# Designing a minibinder against a NarL/FixJ-family response regulator

The target is a DNA-binding response regulator of the NarL/FixJ family from Allokutzneria, with REC and HTH domains; the chain shown may be only part of it. The binder is a 66-residue minibinder built from four helices. Structures and outcomes alike are computed, not measured: the effects on binding are plausible, but they are only predictions.

Target sequence: MMRVGYITGDRPAASWIYTLNGDLYGLNIVDVWYDAGAALAQPPRSDIDVWLVDHEAIAGHWDAFDRHRERDGRLVPVIVVCASEEHVARTLRRRVNAVLTEPVGAWDVLCAVSAAASGELFISPRMLRQYSQEIIHLLSPSNQRPEEELTERETEVLRLLAEGMSNSRIAAYLHISSATVGTHVLSIRRKLQAANRTEAVVQAYRMGLVTNRSVLEPSAI

Starting binder sequence: SLKEKIRQLAMAYVANPDNTKKVEKLAKELKFDNKKIQKKLKKIGKKFPKNYEEAMDDADELIEKV

Computed backbone of the complex, before any changes:
């Protein structure tokens, strides 16, 4: 069961998190704080596996929060909820594992928790399409080329992944089975050295395998 | 609503891929008796540990069709 601490500035938002609490979804909401100062005034917690934080509540407290969530030389993973799209790119500069937008869907929470538990970055398909350029600029620069060339079919699948299509929609579009698409996605991830689908799409943009615009322009922040 | 029950069951199957009896109890409590949809949701839930993005997409598509 994943033990979750939640930092929010909004009591109504906190009520939704308790609908996910319990054995049924495998989440244990161990505590909720209504401001960052209250959370950070407590001793560092050893009983939290993943942090969930509202951007507005944690803004201005990031350095103290990172110190507070350090355990054995590693940061306890964090999922950030943003109320505004303009904060997503700035949030991705922090050491975060997932970024969600309001309204928060239960599926997005389950996916974000799974990514965080694996030490992976998760970005929703909608957000990936909207912030692909910002995400590219926030990841460490890498001049890696694929270890192997993608096949023509893998290139087609990768382009459809970058458009945010599901495996079943890709399967229907290409007239192949969903299992075959899954095999292509695993091969693409291996060739791009990507831990998940989100990272594969980001790497595709960085390597120039998919583009709507030049990805070589530096980001001005 | 029927879509909300399907969402609850989908999340429960995803969270309990190896203990579907827990989810079958929830289906009884919700008075949800569509066995065809439950079989689909059970298959979706088995994708979750490694393929959570695919499971999420498949569940959304199932809900839209209802």
């Amino acid at each position: 069961m994943m033990r979750v601490g939640y930092i929010t500035g909004d009591r109504p938002a906190a009520s939704w998190i308790y609908t996910l609490n319990g054995d049924l979804y495998g989440l244990n909401i161990v505590d909720v704080w209504y401001d960052a100062g209250a959370a950070l005034a407590q001793p560092p917690r050893s009983d939290i596996d993943v942090w969930l934080v509202d951007h507005e509540a944690i803004a201005g407290h990031w350095d103290a929060f990172d110190r507070h969530r350090e355990r054995d030389g590693r940061l306890v993973p964090v999922i950030v909820v943003c109320a505004s799209e303009e904060h997503v790119a700035r949030t991705l500069r922090r050491r975060v594992n997932a970024v969600l937008t309001e309204p928060v869907g239960a599926w997005d929470v389950l996916c974000a928790v799974s990514a965080a538990a694996s030490g992976e970055l998760f970005i929703s398909p909608r957000m990936l399409r909207q912030y692909s350029q910002e995400i590219i600029h926030l990841l460490s620069p890498s001049n890696q080329r694929p270890e192997e060339e993608l096949t023509e079919r893998e290139t087609e699948v990768l382009r459809l992944l970058a458009e945010g299509m599901s495996n079943s929609r890709i399967a229907a579009y290409l007239h192949i089975s969903s299992a075959t698409v899954g095999t292509h996605v695993l091969s693409i991830r291996r060739k791009l050295q990507a831990a998940n689908r989100t990272e594969a799409v980001v790497q595709a943009y960085r390597m120039g395998l998919v583009t709507n615009r030049s990805v070589l322009e530096p980001s001005a922040i | 609503s029927l879509k909300e029950k399907i969402r609850q069951l989908a999340m429960a199957y995803v969270a309990n891929p190896d203990n579907t009896k827990k989810v079958e109890k929830l289906a009884k409590e919700l008075k949800f008796d569509n066995k065809k949809i439950q079989k689909k949701l059970k298959k979706i839930g088995k994708k979750f540990p490694k393929n959570y993005e695919e499971a999420m997409d498949d569940a959304d598509e199932l809900i839209e069709k209802v």

The site combines a loop around the target's Asp23 to Tyr25, a helical stretch from Ala106 to Ala115 that includes Trp107, and a polar region with Arg129, Arg169, Asn196 and Arg197. In the starting design, binder helix 1 lays Met11, Val14 and Ala15 against Tyr25, Trp107 and their neighbours, while Asn16 hydrogen-bonds to the backbone of Leu24. Helix 3 contributes Phe48, next to Ser114. Helix 4 brings Tyr52 and Met56 to the target's helix and places Glu53, Asp57 and Glu61 in the polar region.

Each candidate below is compared with the reference, the best design so far. The first reference is the starting design.

## 1. A10W, F48I and E54N

Three binder residues change. Ala10, on helix 1, lies at the edge of the target's Trp107. Phe48, on helix 3, packs against Ser114, and Glu54, on helix 4, makes only slight contact with Asn167.

Predicted binding is reduced, and the reference stays. The model settles on no reliable placement for the new side chains, so there are no new contacts to read. One possible factor is that isoleucine lacks the aromatic ring of Phe48, but the three mutations cannot be separated.

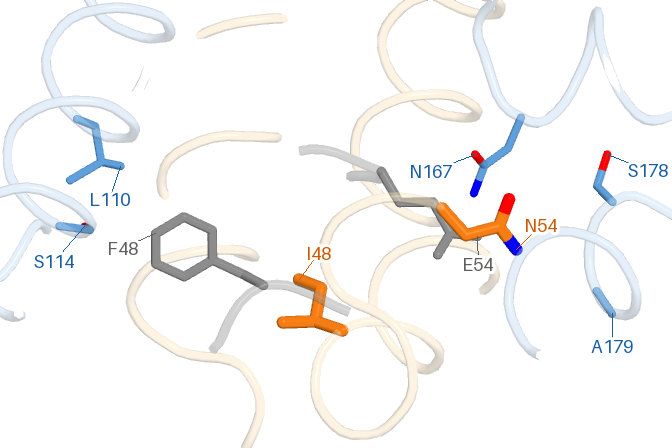
Close-up of F48I and E54N, with the old side chains in gray, the new ones in orange and target residues including Leu110, Ser114 and Asn167 in blue. The close-ups each come from a single predicted structure, whose polar contacts are dashed; the text follows the consensus of the predictions, so the two can differ.

## 2. R7Q, Q38M and P49N

Arg7 is on helix 1 of the binder; Gln38 and Pro49 are on helix 3. None of the three has a lasting contact with the target in the reference.

Predicted binding is stronger, and this candidate becomes the reference. Gln7 now just reaches the target's Trp107, Met38 and Asn49 still touch nothing, and the unchanged Phe48 gains packing on Trp107. These small shifts do not really explain the gain, and no single mutation can be credited.

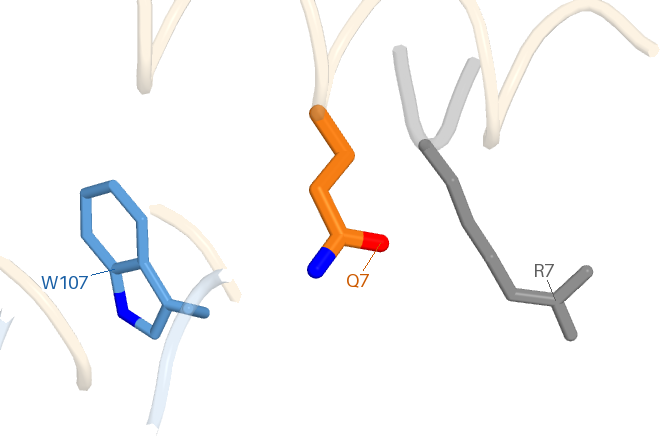
Close-up of R7Q beside the target's Trp107.

## 3. Q8F, Y52T and E61Q

Binder Tyr52, on helix 4, is heavily used: it packs against Cys111, Ser114, Ala115 and Phe122 of the target and hydrogen-bonds to Glu120 and Asn196. Glu61, on the same helix, packs against Ser168 and hydrogen-bonds to Ser178. Gln8, on helix 1, only grazes Tyr25.

The candidate is expected to reduce affinity sharply, so the reference is kept. Its interface is not modelled with confidence. Threonine is much smaller than tyrosine and has no ring, so it probably cannot replace Tyr52's broad contact, though the other two mutations may contribute.

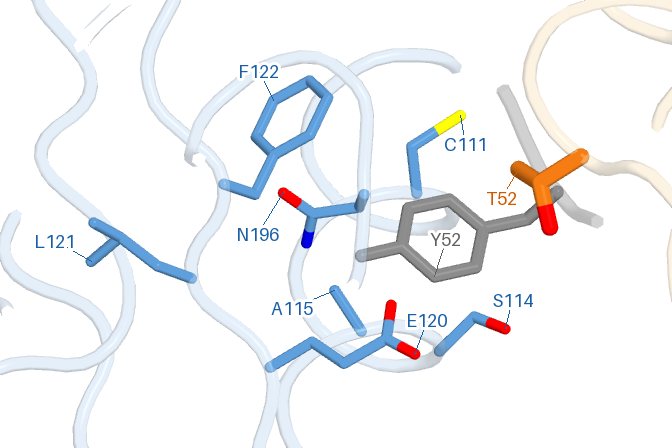
Close-up of Y52T, with target residues including Cys111, Glu120, Phe122 and Asn196.

## 4. V14I and N16G

Val14, on binder helix 1, packs against the target's Trp107. Asn16, in the loop that follows, uses its side chain to hydrogen-bond to the backbone of Leu24.

Predicted binding is weaker, and the reference does not change. Neither new residue has a dependable modelled position. Glycine has no side chain with which to make Asn16's hydrogen bond, which may account for part of the loss; the share due to V14I is unknown.

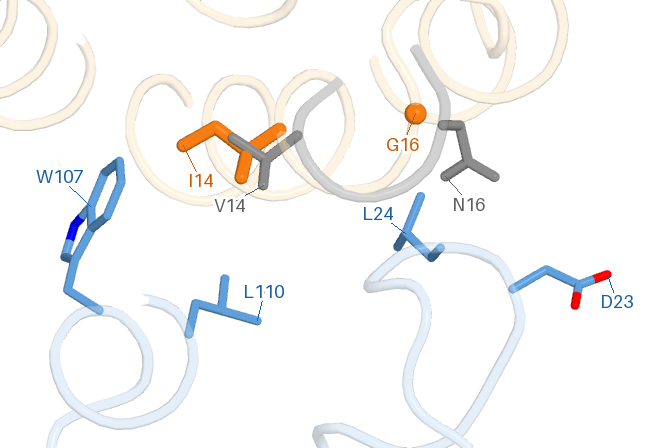
Close-up of V14I and N16G near the target's Asp23, Leu24, Trp107 and Leu110.

## 5. N16L and K22H

Asn16 is mutated again, losing the side chain that bonds to the backbone of the target's Leu24. Lys22, at helix 2 of the binder, has marginal contact with Asp23 and Leu24.

Affinity is predicted to fall steeply, and the reference remains in place. The new contacts cannot be read reliably. Leucine's side chain is nonpolar and cannot hydrogen-bond, a likely handicap at position 16, although K22H changes the same neighbourhood.

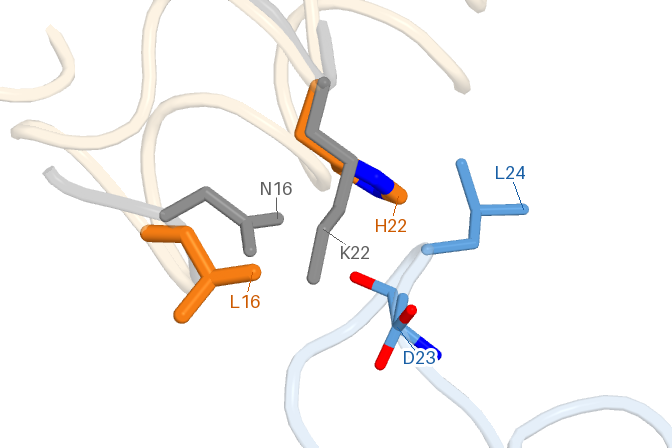
Close-up of N16L and K22H around the target's Asp23 and Leu24.

## 6. Q7F and N16Y

Gln7, which arrived with the second candidate, sits at the margin of the target's Trp107. Asn16 still holds the backbone of Leu24.

This pair is expected to reduce affinity by a large margin; the reference is unchanged. Again the model gives no trustworthy position for either residue. Tyrosine can hydrogen-bond, but it is far bulkier than asparagine and may not fit in its place. Q7F could matter as well.

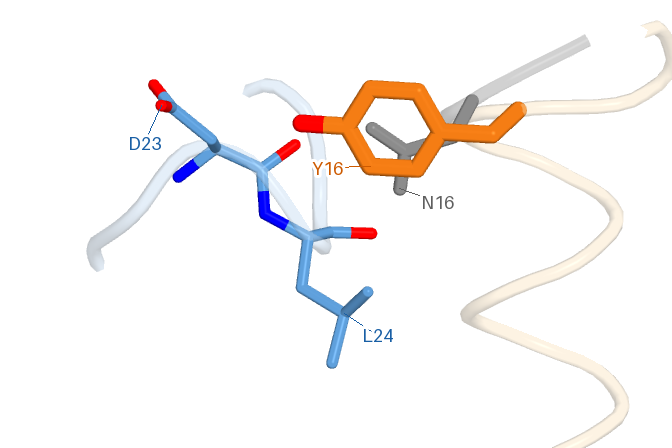
Close-up of N16Y beside the target's Asp23 and Leu24.

## 7. M11V and M56N

Met11, on binder helix 1, packs against Tyr25, Ala106, Trp107 and Leu110 of the target. Met56, on helix 4, packs against Trp107, Cys111 and Pro125.

Predicted binding is greatly improved, and this candidate becomes the reference. Val11 keeps all four of Met11's contacts. Asn56 hydrogen-bonds to Trp107 and still packs against Cys111. Gln7 now packs on Gly105 and hydrogen-bonds to the backbone of Ala106 and Trp107, while Phe48 and Tyr52 give up some packing. The added polar contacts may outweigh that loss, but the mutations were not tested apart.

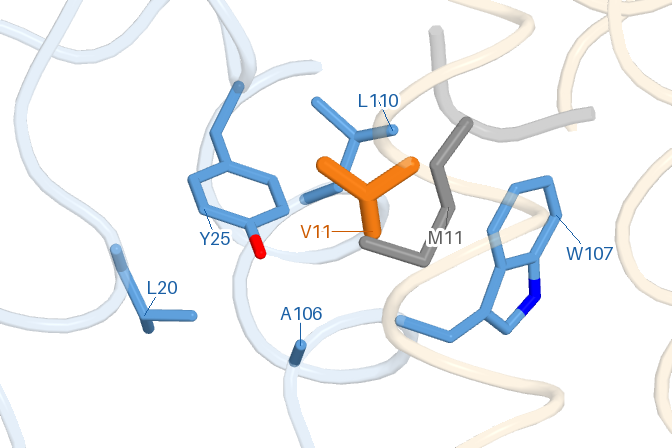
Close-up of M11V with the target's Leu20, Tyr25, Ala106, Trp107 and Leu110.

## 8. A10L and V11S

Both residues are on binder helix 1. Ala10 packs against the target's Trp107, and Val11 touches Tyr25, Ala106, Trp107 and Leu110.

Predicted binding is much weaker, and the reference stands. Leu10 still packs on Trp107, but Ser11 keeps only Tyr25. Gln7 loses its packing on Gly105 and both backbone hydrogen bonds, while Phe48 gains Cys111. Serine is small and polar, so it probably suits this largely nonpolar spot poorly; A10L may add to the harm.

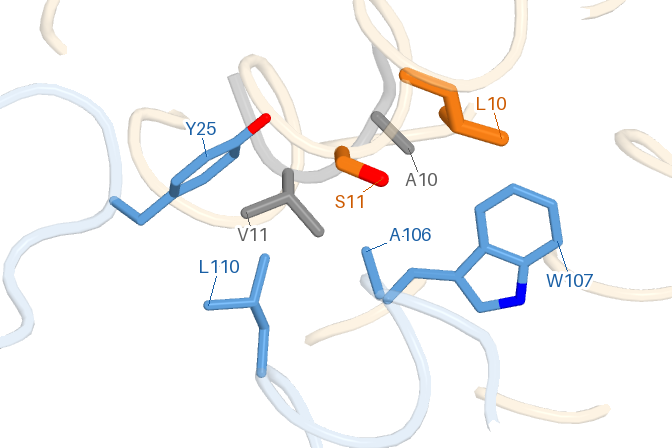
Close-up of A10L and V11S against the target's Tyr25, Ala106, Trp107 and Leu110.

## 9. E53Y and D60N

Glu53, on binder helix 4, packs against Asn196 and Arg197 and hydrogen-bonds to the backbone of Arg197. Asp60, further along the helix, lies at the fringe of Pro125 and Arg129.

The candidate is expected to reduce affinity, leaving the reference as it was. Tyr53 packs only on Asn196, and Asn60 merely brushes Trp107. Tyr52 loses its hydrogen bond to Asn196, and Glu64 its salt bridge with Arg129. Both mutations remove a negative charge near target arginines, a plausible cause.

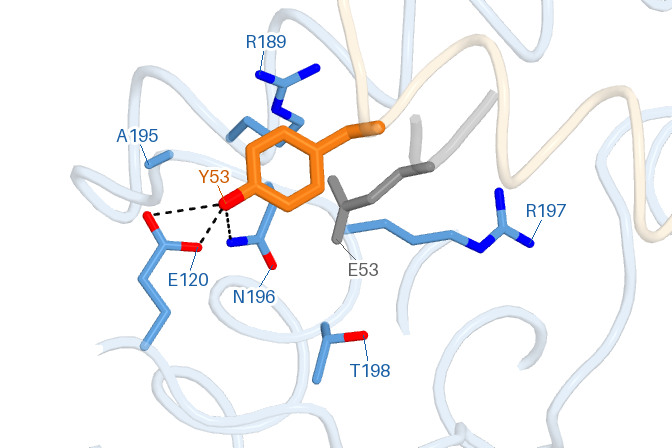
Close-up of E53Y with target residues including Glu120, Asn196 and Arg197.

## 10. A15F and E53H

Ala15, at the end of binder helix 1, packs against the target's Tyr25. Glu53 has the contacts with Asn196 and Arg197 described above.

Predicted binding is reduced, and the reference holds. Phe15 reaches more of the target, adding Gly26 and Leu110 to Tyr25. His53 packs on Asn196 and hydrogen-bonds to Glu120, but loses Arg197. Elsewhere, Asp57 loses its hydrogen bond to the backbone of Asn167. Histidine lacks glutamate's negative charge, which may cost more beside Arg197 than the larger residue 15 returns.

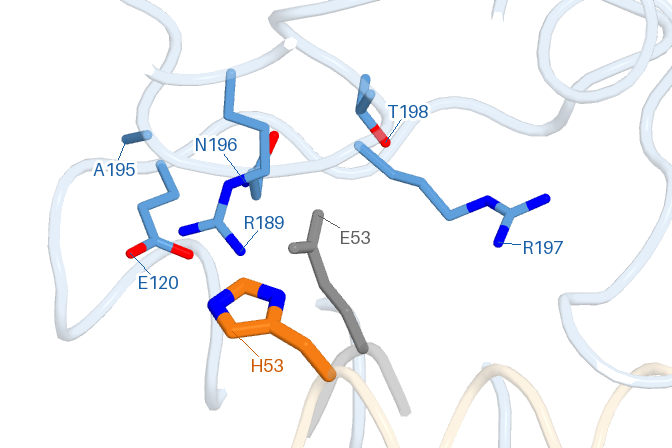
Close-up of E53H near the target's Glu120, Asn196 and Arg197.

## 11. A55F and D57H

Ala55, on binder helix 4, packs against the target's Trp107. Asp57 packs on Ser166, hydrogen-bonds to the backbone of Asn167 and forms a salt bridge with Arg197.

A large drop in affinity is predicted, so the reference is retained. No new contacts can be assigned with confidence. Histidine cannot supply the negative charge that pairs with Arg197, a probable weakness, but the much bulkier Phe55 may be equally to blame.

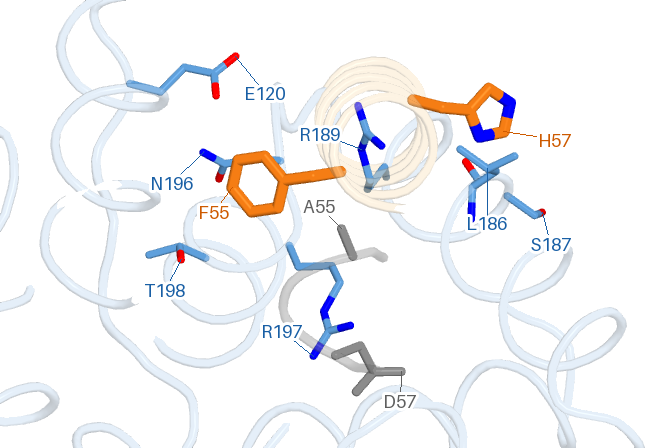
Close-up of A55F and D57H, laid onto the earlier design's pose, with target residues including Glu120, Asn196 and Arg197.

## 12. F48H and E64A

Phe48, on binder helix 3, packs against Trp107, Leu110 and Ser114. Glu64, near the end of helix 4, forms salt bridges with Arg129 and Arg169.

Predicted binding is far weaker; the reference does not move. His48 keeps Trp107 and hydrogen-bonds to Ser114 but loses Leu110, and Ala64 has no lasting contact. Binder Asp60 also comes close to the target's Asp108, which has the same charge. Losing Glu64's charge beside two arginines is a likely cost, though F48H cannot be excluded.

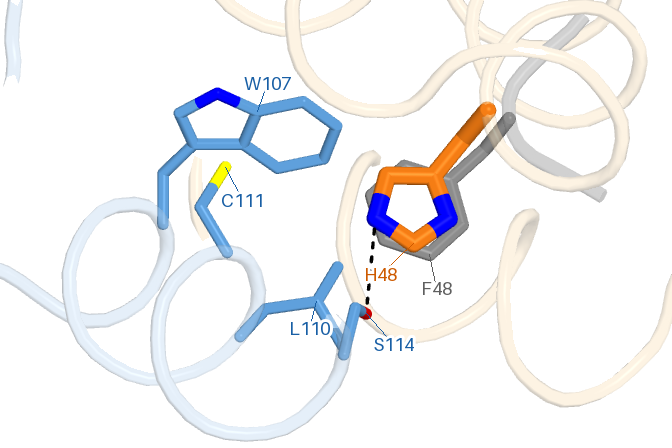
Close-up of F48H with the target's Trp107, Leu110, Cys111 and Ser114.

## 13. Q7F and E64Y

Gln7 packs on Gly105 and Trp107 and hydrogen-bonds to the backbone of Ala106 and Trp107. Glu64 bridges Arg129 and Arg169.

This candidate is expected to reduce affinity strongly, and the reference is kept. Phe7 packs only on Trp107, and Tyr64 only on Arg169. Phe48 and Tyr52 each gain a contact, while Leu26 and Ala55 each lose one. Phenylalanine cannot make glutamine's hydrogen bonds, which may explain part of the result; the lost charge at 64 may explain more.

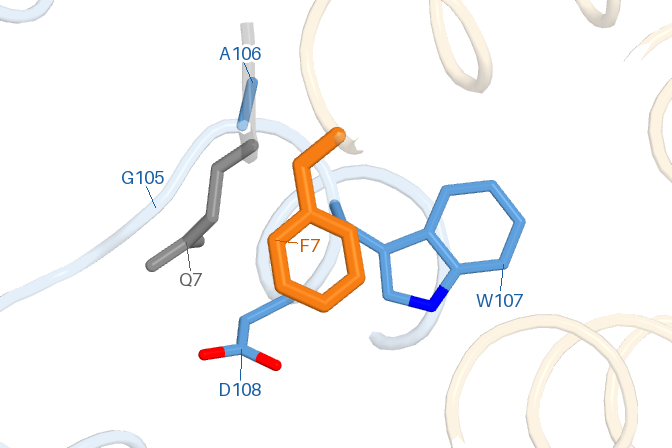
Close-up of Q7F along the target's Gly105, Ala106, Trp107 and Asp108.

## 14. V11L and V14A

Val11 packs against Tyr25, Ala106, Trp107 and Leu110 of the target. Val14, one turn along binder helix 1, packs against Trp107 and Leu110.

Predicted binding is sharply reduced, with no change of reference. Leu11 touches the same four residues, while Ala14 keeps only Trp107. Gln7 loses Gly105 and both backbone hydrogen bonds, although Phe48 and Tyr52 gain packing. The bulkier leucine may disturb the fit near Gln7, but this pair alone cannot show which mutation is responsible.

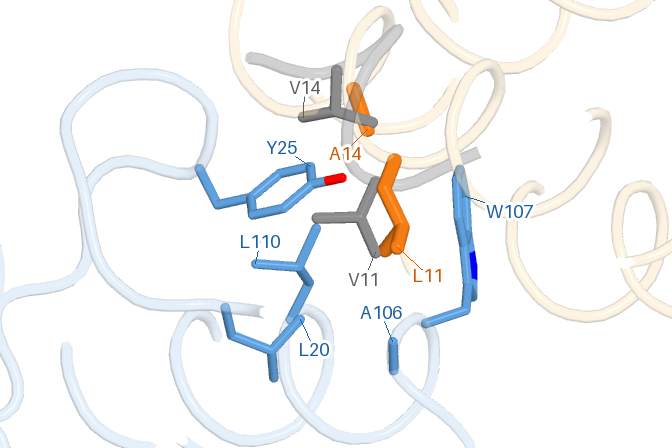
Close-up of V11L and V14A with target residues including Tyr25, Ala106, Trp107 and Leu110.

## 15. Q7I and E64M

The same two positions as in candidate 13 receive different residues. Gln7 again starts with its backbone hydrogen bonds, and Glu64 with its two salt bridges.

Affinity is predicted to be much lower, and the reference stays. Ile7 has only a faint contact with Trp107, and Met64 packs on Arg169 without a salt bridge. Both replacements are nonpolar, so the lost hydrogen bonds and charge pairing are the likely reason, in unknown proportion.

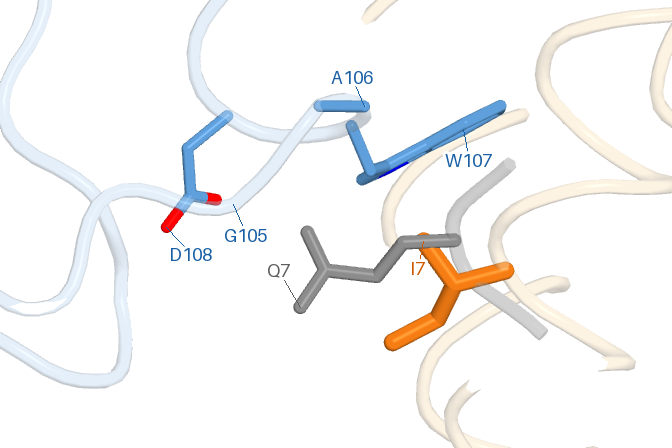
Close-up of Q7I beside the target's Gly105, Ala106, Trp107 and Asp108.

## 16. V14A and E53D

Val14 packs against the target's Trp107 and Leu110. Glu53 packs on Asn196 and Arg197 and hydrogen-bonds to the backbone of Arg197.

Predicted binding is improved, and the candidate becomes the reference. Asp53 keeps every contact of Glu53, while Ala14 has only slight contact with its two neighbours. Lys22 gains Leu24, Tyr52 gains Ser114 and Asp57 gains packing on Arg197; Phe48 loses Ser114, and Glu61 its hydrogen bond to Ser168. Aspartate preserves the negative charge beside Arg197, but the contacts do not show which mutation brings the gain.

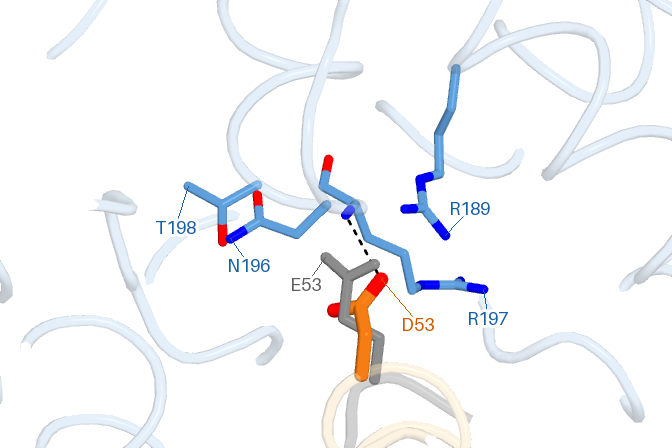
Close-up of E53D with the target's Arg189, Asn196, Arg197 and Thr198.

## The final design

The last candidate is the best overall, with predicted binding far stronger than that of the starting design. It carries R7Q, M11V, V14A, Q38M, P49N, E53D and M56N.

Final binder sequence: SLKEKIQQLAVAYAANPDNTKKVEKLAKELKFDNKKIMKKLKKIGKKFNKNYDEANDDADELIEKV

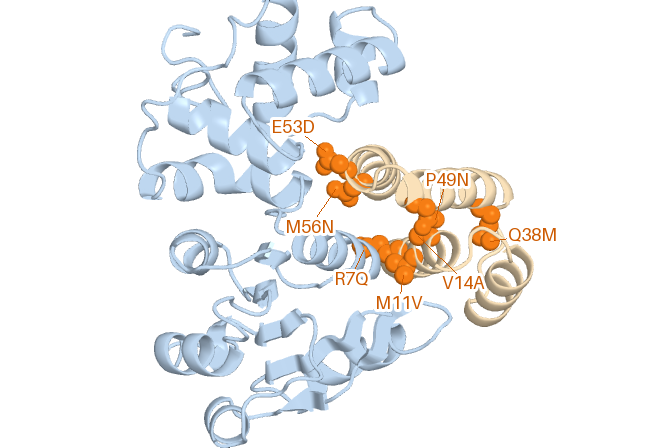
The whole final complex, with the target in pale blue, the binder in pale orange and the side chains that differ from the start shown as orange spheres.

## What this target wants from a binder

The predictions favor a compact, mostly nonpolar helix 1 against the target's Tyr25, Trp107 and Leu110. At position 11, valine does best in the company tested, while serine and leucine both appear in much weaker candidates. Alanine at 14 is tolerated, since it appears in the final design. Larger residues at 10, 15 and 55 occur only in weaker candidates, always alongside other mutations.

Polar side chains matter at the edges of this surface. Gln7 and Asn16 hydrogen-bond to the target's backbone, and every replacement tried for them from these designs accompanies a predicted loss. Asn56 adds a hydrogen bond to Trp107.

On helices 3 and 4, aromatic residues are favored at 48 and 52: isoleucine or histidine at 48 and threonine at 52 all come with weaker predictions. Near Arg129, Arg169 and Arg197, the binder should keep its acids at 53, 57, 60, 61 and 64. Position 53 accepts aspartate or glutamate, but tyrosine and histidine fare worse there.

Avoid, then, removing these negative charges, swapping the backbone-bonding residues for nonpolar ones, or adding bulk along helix 1 for its own sake. Because every candidate combines mutations, these are leanings to test one at a time, not settled rules.